This site asks a binder to cover a patchwork of small and medium aliphatic side chains while accommodating the polar groups and exposed backbone among them. It comprises a helix and its neighbouring loops and strands in a ubiquitin-like domain-containing protein from Actinomycetota. All structures and outcomes below come from a computational model, so they are plausible predictions that no experiment has checked.

Target sequence: MSLQAHEEHHVEVVVTFAAAARPYEHEYPKATTVGQVLSDALAAFGIAADGTTRYYLLHDGSEVDAGTFLDDLRGGHGHGHQVKLALRTETISGSR

Starting antibody Fv: VH: EVQLVESGGGLVQPGGSLRLSCAASGFNLGSYFIHWVRQAPGKGLEWVAEFLLLGLTTYYADSVKGRFTISADTSKNTAYLQMNSLRAEDTAVYYCARTRPPGGGPSGGGGLAYWGQGTLVTVSS VL: DIQMTQSPSSLSASVGDRVTITCRASQSISSYLAWYQQKPGKAPKLLIYSASNLESGVPSRFSGSRSGTDFTLTISSLQPEDFATYYCQQRYGPIYTFGQGTKVEIK

Co-folded model of the target and the binder:
């Protein structure tokens, strides 16, 4: 067993999206940011920009800043290696 | 075919402003982080910023934070780098770049697979 | 910030030589490291992603490896077209630091 495998705490991430038939699932190193997960999930769901919609992730019902590391979210679940996120939308008012 | 084309470089005085464009084709700009990377003449590569349009998510290098702002125009599939309060040390070729597709591994580990040709910014009195 | 210390700064080698370039991260970055080749007047070209995966279209003489925070780019048999500057970049984020580069000159 290498020290690298032992030092890398991976987090299984599940991203749900109401409009998607299946969740996005992937294993990440713990120091991966929520923003990277968001980018991967958006691409996996095939989401295109429409100029009026912002996408963001919820953890335990609250929006998570994109700069947050996955490691900082693990204490909010009963599962030490899994983080559940929900992809949500917000209409951007002020198409100025 | 994925392409990125930068434009908007030029000569500007210290304290001045420029806006660079990164026109994307062959993919939807909104779901990928677009990166800006610069290279001063005769020097190495320096990461500048990244932007994810669909998340309205930005990160900047400390050297440009507060002076540079990324934005995008979805109708043109184009990202912009607004550079204000320019300094001599901002003189560089500026590249925009995009990561490998997610199917090639995690985006954080994937590397910058697509680059534009670069646009030169010269900040000189 | 994660610093990437790249060595050597330059090297001279003959066609056919085995060339090794190293990059050390100031902290663990997992396997989130990329290697790039840049020729004068051109944009960088991705060679290796995730420390050891060869990008499509890159010759098999290029390889990457990791041992802890030490990363290595190897060119098994240097070719004339390999004259370039090579950069590592940590991709652990959220700041994506480059090494300072290694110029490879053909003797």
């Amino acid at each position: 067993m290498s020290l690298q495998a032992h030092e890398e705490h991976h987090v299984e991430v599940v991203v749900t999206f109401a409009a998607a038939a299946r969740p996005y699932e992937h294993e990440y190193p713990k120091a991966t940011t929520v923003g990277q997960v968001l980018s991967d999930a958006l691409a996996a769901f095939g989401i295109a920009a429409d100029g009026t919609t912002r996408y963001y992730l919820l953890h335990d019902g609250s929006e998570v800043d994109a700069g947050t590391f996955l490691d900082d979210l693990r204490g909010g679940h009963g599962h030490g290696h899994q983080v559940k996120l929900a992809l949500r939308t917000e209409t951007i008012s002020g198409s100025r | 075919e994925v392409q990125l084309v930068e434009s908007g470089g030029g000569l500007v005085q210290p304290g001045g402003s420029l806006r660079l464009s990164c026109a994307a084709s062959g993919f939807n700009l909104g779901s990928y982080f677009i990166h800006w990377v610069r290279q001063a003449p005769g020097k190495g590569l320096e990461w500048v910023a990244e932007f994810l349009l669909l998340g309205l998510t930005t990160y900047y290098a400390d050297s440009v934070k507060g002076r540079f702002t990324i934005s995008a125009d979805t109708s043109k599939n184009t990202a912009y780098l607004q550079m204000n309060s320019l300094r001599a040390e901002d003189t560089a070729v500026y590249y925009c770049a995009r990561t490998r597709p997610p199917g090639g591994g995690p985006s954080g580990g994937g590397g910058l697979a697509y680059w534009g040709q670069g646009t030169l910014v010269t900040v000189s009195s | 910030d994660i610093q990437m210390t790249q060595s050597p700064s330059s090297l001279s080698a003959s066609v056919g030589d085995r060339v090794t370039i190293t990059c050390r991260a100031s902290q663990s970055i997992s396997s989130y490291l990329a290697w790039y080749q840049q020729k004068p007047g051109k944009a960088p070209k991705l060679l290796i992603y995730s420390a050891s995966n060869l990008e499509s279209g890159v010759p098999s003489r290029f390889s990457g490896s990791r041992s802890g925070t030490d990363f290595t780019l190897t060119i098994s048999s240097l070719q004339p077209e390999d004259f370039a500057t090579y950069y590592c970049q940590q991709r652990y984020g959220p700041i994506y630091t480059f090494g300072q580069g290694t110029k490879v000159e053909i003797k």

Binder residues carry HC (heavy chain) or LC (light chain), and unprefixed residues belong to the target. Numbering is sequential along each chain. Initially, CDR-H1 lies against the helix, CDR-H2 reaches from the helix to the strand bearing Tyr55, and CDR-H3 meets Gln36, Asp40 and Ala43. The LC contacts Pro29, Ala31, Gln36 and Phe69. Each mutant is built on and compared with the incumbent, the best design so far.

Mutant 1 combines HC Gly55Pro with LC Tyr32Gly. The original glycine grazes Leu38, Arg54 and Tyr55, while the LC tyrosine rests on Pro29. The pair is predicted to be deleterious, and the model finds no reliable binding mode. Proline may distort CDR-H2, or losing the aromatic ring may uncover Pro29; the two effects cannot be separated.

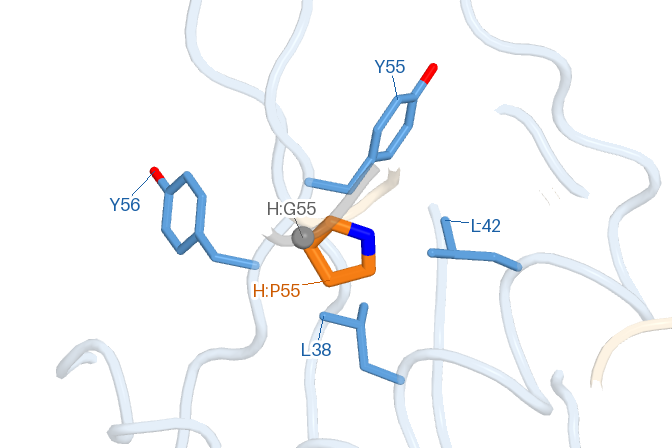
HC Gly55Pro overlaid on the incumbent's pose, with the old residue gray, the new one orange and target Leu38, Leu42, Tyr55 and Tyr56 blue. Here and below, any dashes link polar atoms that lie close in one sampled model; the text counts only contacts that most of the models share.

Mutant 2 carries HC Ser31Leu in CDR-H1, where serine contacts Leu42 and Ala43 and makes a backbone hydrogen bond to Ser39. It is predicted to bind more weakly. Its placement on the target is uncertain, but a residue held this close to the helix plausibly has little room for a larger side chain.

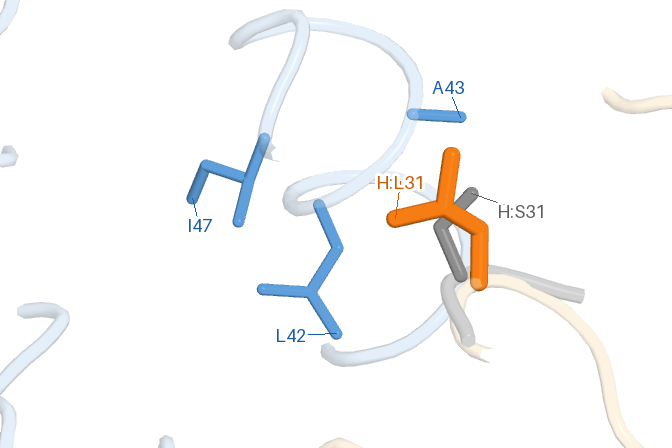
HC Ser31Leu beside target Leu42, Ala43 and Ile47.

Mutant 3 introduces HC Pro102Val, replacing a CDR-H3 proline that sits against Ala43. Predicted binding is worse, with no dependable set of new contacts. Since valine is also nonpolar, the loss may lie in the backbone restraint that the proline ring supplies.

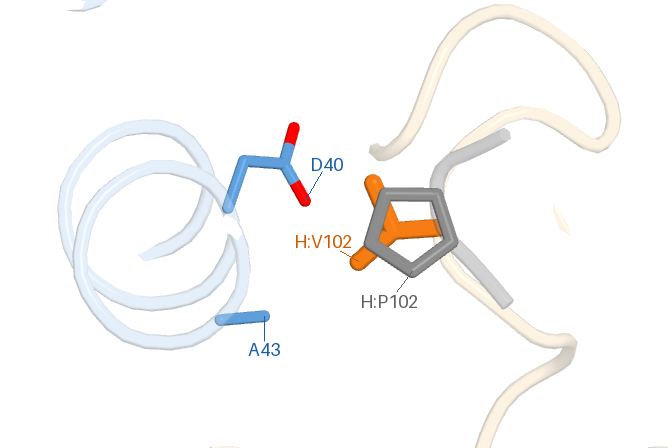
HC Pro102Val with target Asp40 and Ala43.

Mutant 4 pairs HC Leu52Asn with HC Tyr59Phe in CDR-H2. The leucine covers Leu38 and Ser39, and the tyrosine touches Gly67 and hydrogen-bonds to the backbone of Ala66 and Gly67. Together the edits are predicted to be deleterious, and the complex is poorly defined. A polar amide is probably a poor partner for Leu38, although removal of the tyrosine hydroxyl could also contribute.

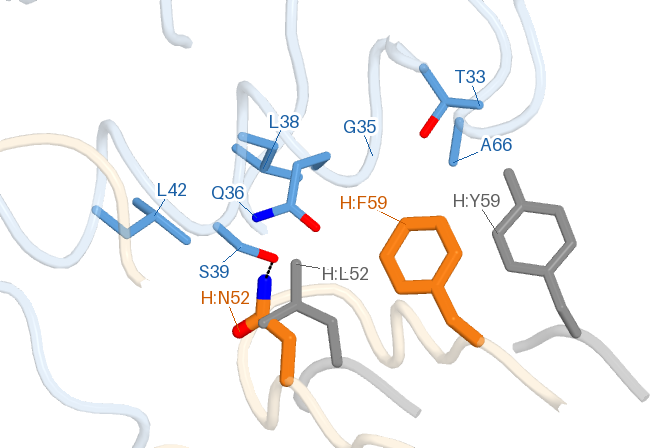
HC Leu52Asn and HC Tyr59Phe among target residues including Leu38, Ser39 and Ala66.

Mutant 5 makes the single edit HC Gly55Ile, at the glycine that brushes Leu38, Arg54 and Tyr55. It is predicted to bind worse, and the model cannot place it reliably. Glycine may matter here because it fits a tight space or permits a backbone turn that other residues resist.

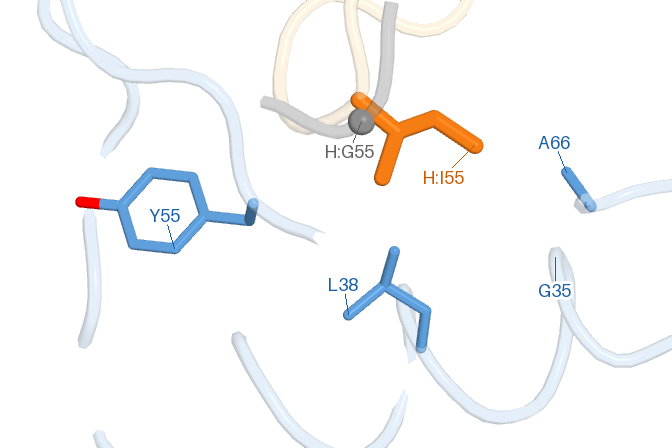
HC Gly55Ile near target Gly35, Leu38, Tyr55 and Ala66.

Mutant 6 combines HC Phe33Tyr with LC Ser30Glu. The phenylalanine lies over Gly35, Gln36 and Ser39, whereas the serine only skims Pro29. The combination is predicted to be neutral and is not carried forward. Tyrosine keeps the Gly35 and Ser39 contacts, glutamate lightly touches His9, Lys30 and Ala31, and HC Leu56 gains contact with Ile92. Retaining an aromatic ring while altering a peripheral position apparently changes little.

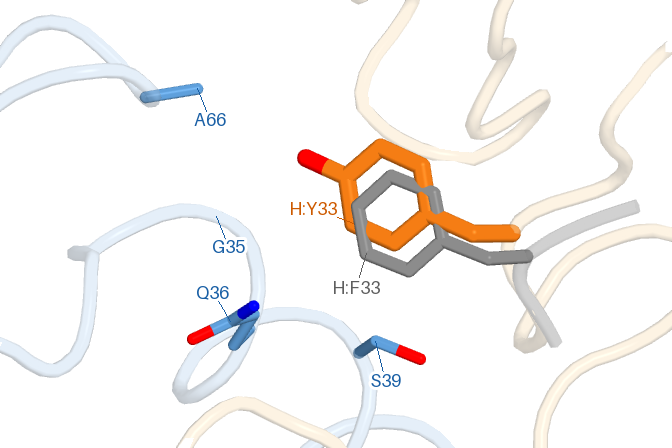
HC Phe33Tyr with target Gly35, Gln36, Ser39 and Ala66.

Mutant 7 carries HC Tyr59Leu, replacing the tyrosine that bonds to the backbone of Ala66 and Gly67. Predicted binding is about the same, so the incumbent stays. Leucine makes no persistent contact, and Gln36 loses its interactions with HC Phe33 and HC Gly108. Meanwhile, HC Leu56 reaches Ile92 and LC Tyr32 bonds to the Thr32 backbone. The hydrogen bonds of HC Tyr59 thus appear dispensable, or else these gains offset them.

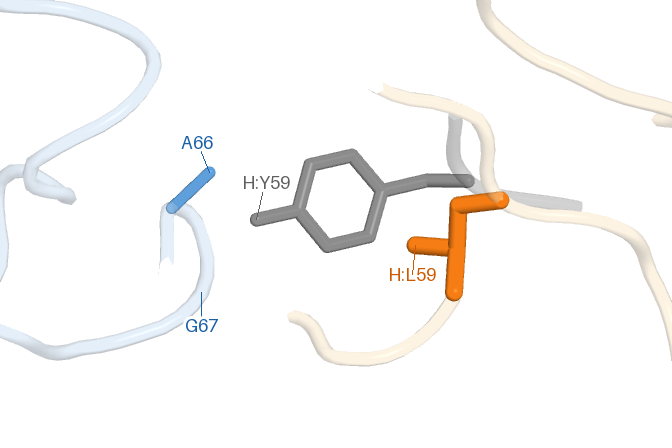
HC Tyr59Leu beside target Ala66 and Gly67.

Mutant 8 introduces HC Ser107Arg in CDR-H3, where serine hydrogen-bonds to Asp40. The edit is predicted to be deleterious, and no well-defined complex emerges. Arginine could in principle form a salt bridge with aspartate, but its length may be hard to accommodate where a short hydroxyl side chain already reaches.

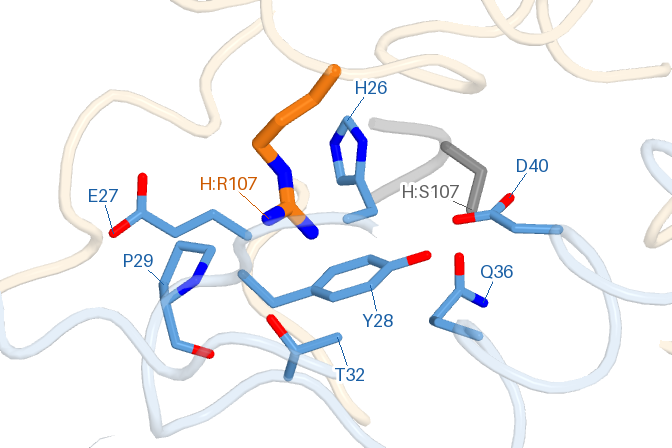
HC Ser107Arg overlaid on the incumbent's pose, with target residues including His26, Glu27, Gln36 and Asp40.

Mutant 9 makes the edit HC Thr57Ile in CDR-H2, where threonine rests against Ala66. It is predicted to bind much more tightly and becomes the incumbent. Isoleucine keeps the Ala66 contact, while HC Leu56 gains Ile92 and HC Phe33 leaves Gln36. Both shifts also occur in the neutral mutants, so they are unlikely to explain the gain. More probably, isoleucine preserves threonine's β-branched shape while offering the alanine methyl group a wholly nonpolar partner.

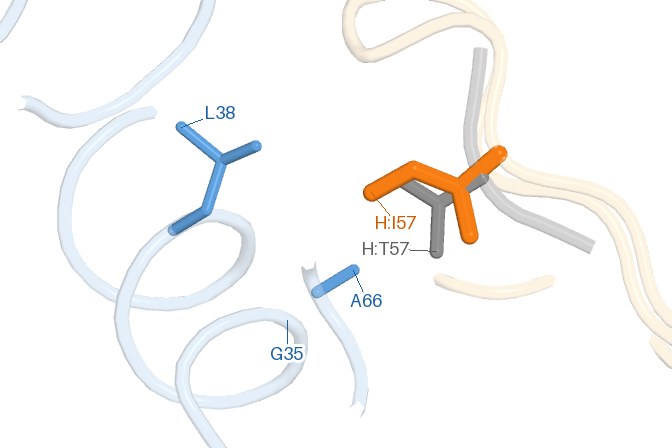
HC Thr57Ile with target Gly35, Leu38 and Ala66.

Mutant 10 pairs HC Phe33Pro with HC Gly55Tyr. In the incumbent, the phenylalanine covers Gly35 and Ser39, and the glycine still grazes Leu38, Arg54 and Tyr55. The model predicts far weaker binding and settles on no clear arrangement. Either edit could be responsible, since one strips a ring from the helix and the other puts a ring into a probably confined turn.

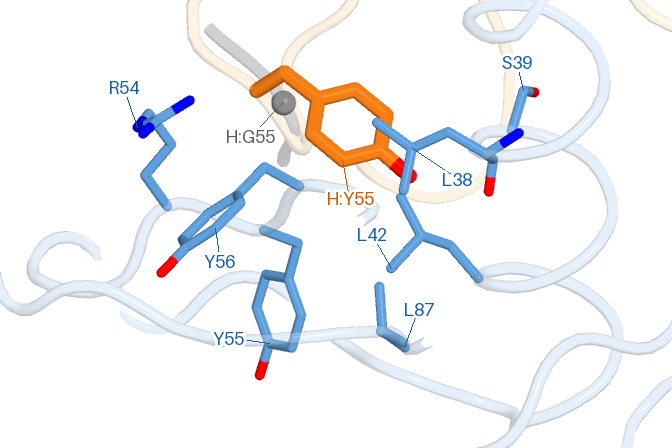
HC Gly55Tyr overlaid on the incumbent's pose, with target residues including Leu38, Arg54 and Tyr55.

Mutant 11 combines HC Ser31Tyr with HC Gly55Phe, replacing the serine against Ser39, Leu42 and Ala43 and the glycine beside Leu38, Arg54 and Tyr55. This pair is predicted to be strongly deleterious. New contacts cannot be assigned with confidence. Crowding is a reasonable inference, consistent with the earlier single enlargements at both positions.

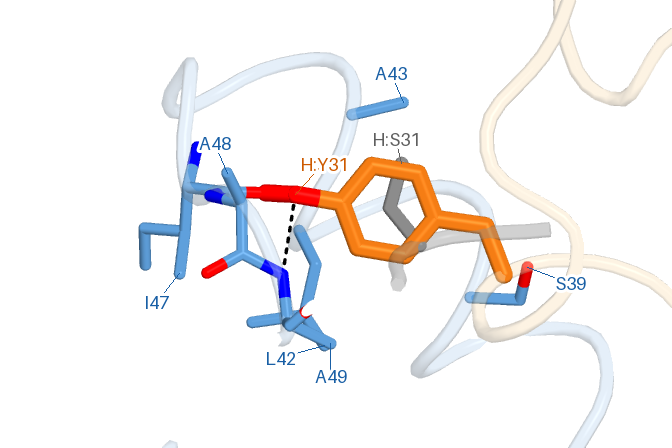
HC Ser31Tyr among target residues including Ser39, Leu42, Ala43 and Ile47.

Mutant 12 introduces HC Gly104Lys and HC Gly111Ala in CDR-H3, where neither glycine has a lasting contact with the target. It is predicted to bind far better, and both edits join HC Thr57Ile in the incumbent. The new residues also make no stable contact, but their neighbours shift: HC Pro102 gains His26, and HC Pro106 gains His10 and Glu27. HC Ser107 gives up its hydrogen bond to Asp40, and LC Tyr32 loses a contact with Ala31. Replacing flexible glycines may favor a loop shape that fits the strand at His26 and Glu27, although neither edit can be credited alone.

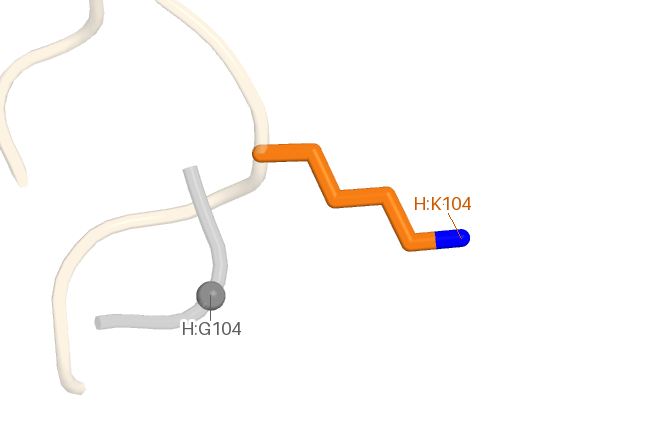
HC Gly104Lys, with the previous binder overlaid on the new pose and no target residue near enough to draw.

Mutant 13 pairs HC Leu54Gly with HC Gly55Ser. The leucine nestles among Leu42, Ile47, Ala48, Ala49 and Tyr55 and shares a main-chain hydrogen bond with Tyr55; the original glycine skims Leu38, Arg54 and Tyr55. Binding is predicted to be much weaker. HC Gly54 retains only the hydrogen bond, while HC Ser55 touches Leu38 and bonds to the Tyr55 backbone. Surrounding contacts rearrange, with HC Leu52 moving from Leu38 to Leu42 and HC Thr74 leaving Ala49. The new interactions probably cannot repay the lost hydrophobic burial, though serine may carry its own cost.

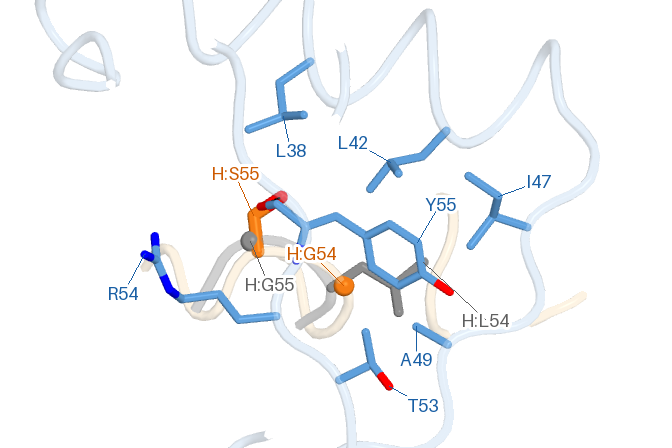
HC Leu54Gly and HC Gly55Ser with target residues including Leu38, Leu42, Ile47, Ala49 and Tyr55.

Mutant 14 carries HC Phe33Leu, replacing the ring over Gly35 and Ser39. The edit is predicted to be strongly deleterious. Leucine contacts Gln36 and Ser39 and makes a backbone hydrogen bond to Ser39, but no longer covers Gly35. Elsewhere, LC Tyr32 engages Ala31, and HC Ser107 loses a backbone hydrogen bond to His26. A flat ring may suit the shallow helix surface at Gly35 better than a branched side chain does.

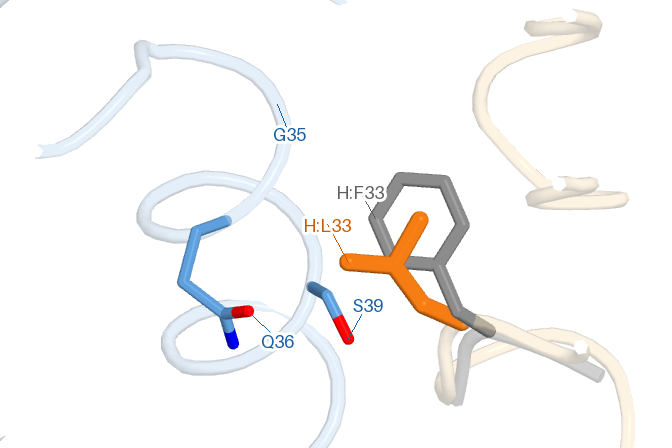
HC Phe33Leu beside target Gly35, Gln36 and Ser39.

Mutant 15 combines HC Phe33Tyr with HC Tyr59Phe. The original phenylalanine lies on Gly35 and Ser39, and the original tyrosine now only brushes Ala66 and Gly67. This mutant is predicted to bind worse. HC Tyr33 keeps both helix contacts, HC Phe59 has no consistent partner, and HC Pro102 and HC Pro106 lose their contacts with His26, His10 and Glu27. The CDR-H3 losses may account for the decline, but the local contacts do not explain how either edit would cause them.

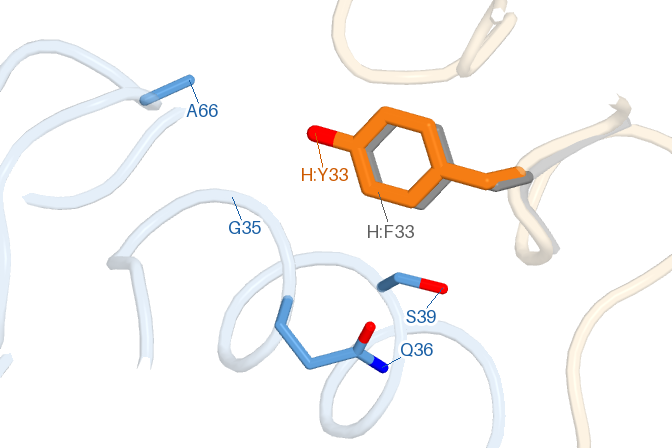
HC Phe33Tyr near target Gly35, Gln36, Ser39 and Ala66.

The best design overall is mutant 12, carrying HC Thr57Ile, HC Gly104Lys and HC Gly111Ala. It is predicted to bind much more tightly than the starting Fv, and its interface is modelled with confidence.

Final sequence: VH: EVQLVESGGGLVQPGGSLRLSCAASGFNLGSYFIHWVRQAPGKGLEWVAEFLLLGLITYYADSVKGRFTISADTSKNTAYLQMNSLRAEDTAVYYCARTRPPGKGPSGGGALAYWGQGTLVTVSS VL: DIQMTQSPSSLSASVGDRVTITCRASQSISSYLAWYQQKPGKAPKLLIYSASNLESGVPSRFSGSRSGTDFTLTISSLQPEDFATYYCQQRYGPIYTFGQGTKVEIK

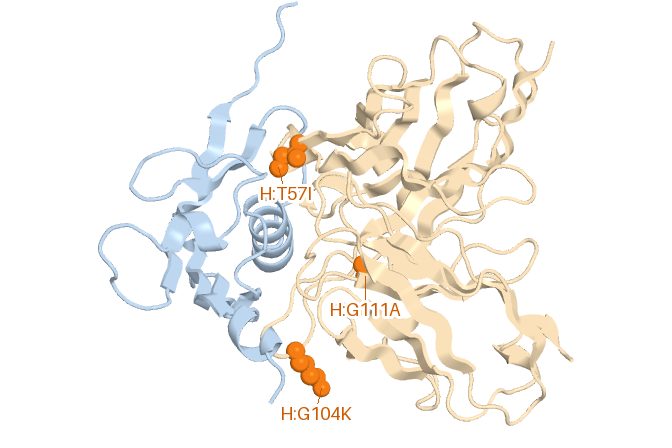
The final complex, with the target pale blue, the binder pale orange and the side chains that differ from the start as orange spheres.

For this target, the predictions favor a nonpolar CDR-H2: HC Leu52 against Leu38, HC Leu54 in the hollow between Leu42 and Tyr55, and HC Ile57 on Ala66. Along the helix they favor a small HC Ser31 and an aromatic ring at HC position 33, with phenylalanine the best supported. In CDR-H3 they favor HC Lys104 and HC Ala111 together, with HC Pro102 on His26 and Asp40, HC Pro106 on His10 and Glu27, and a compact HC Ser107 bonding through its backbone to His26 and Glu27. The LC completes the modelled interface, with LC Tyr32 on Pro29 and Thr32, LC Tyr92 on Ala31 and Phe69, and a salt bridge from LC Arg66 to Glu8, although no mutant isolates these contributions. The predictions argue against replacing HC Gly55 or HC Pro102, adding bulk at HC positions 31 or 107, and removing the ring at HC position 33. On the weaker evidence of paired edits, they also disfavor trading HC Leu52 or HC Leu54 for a polar or smaller residue.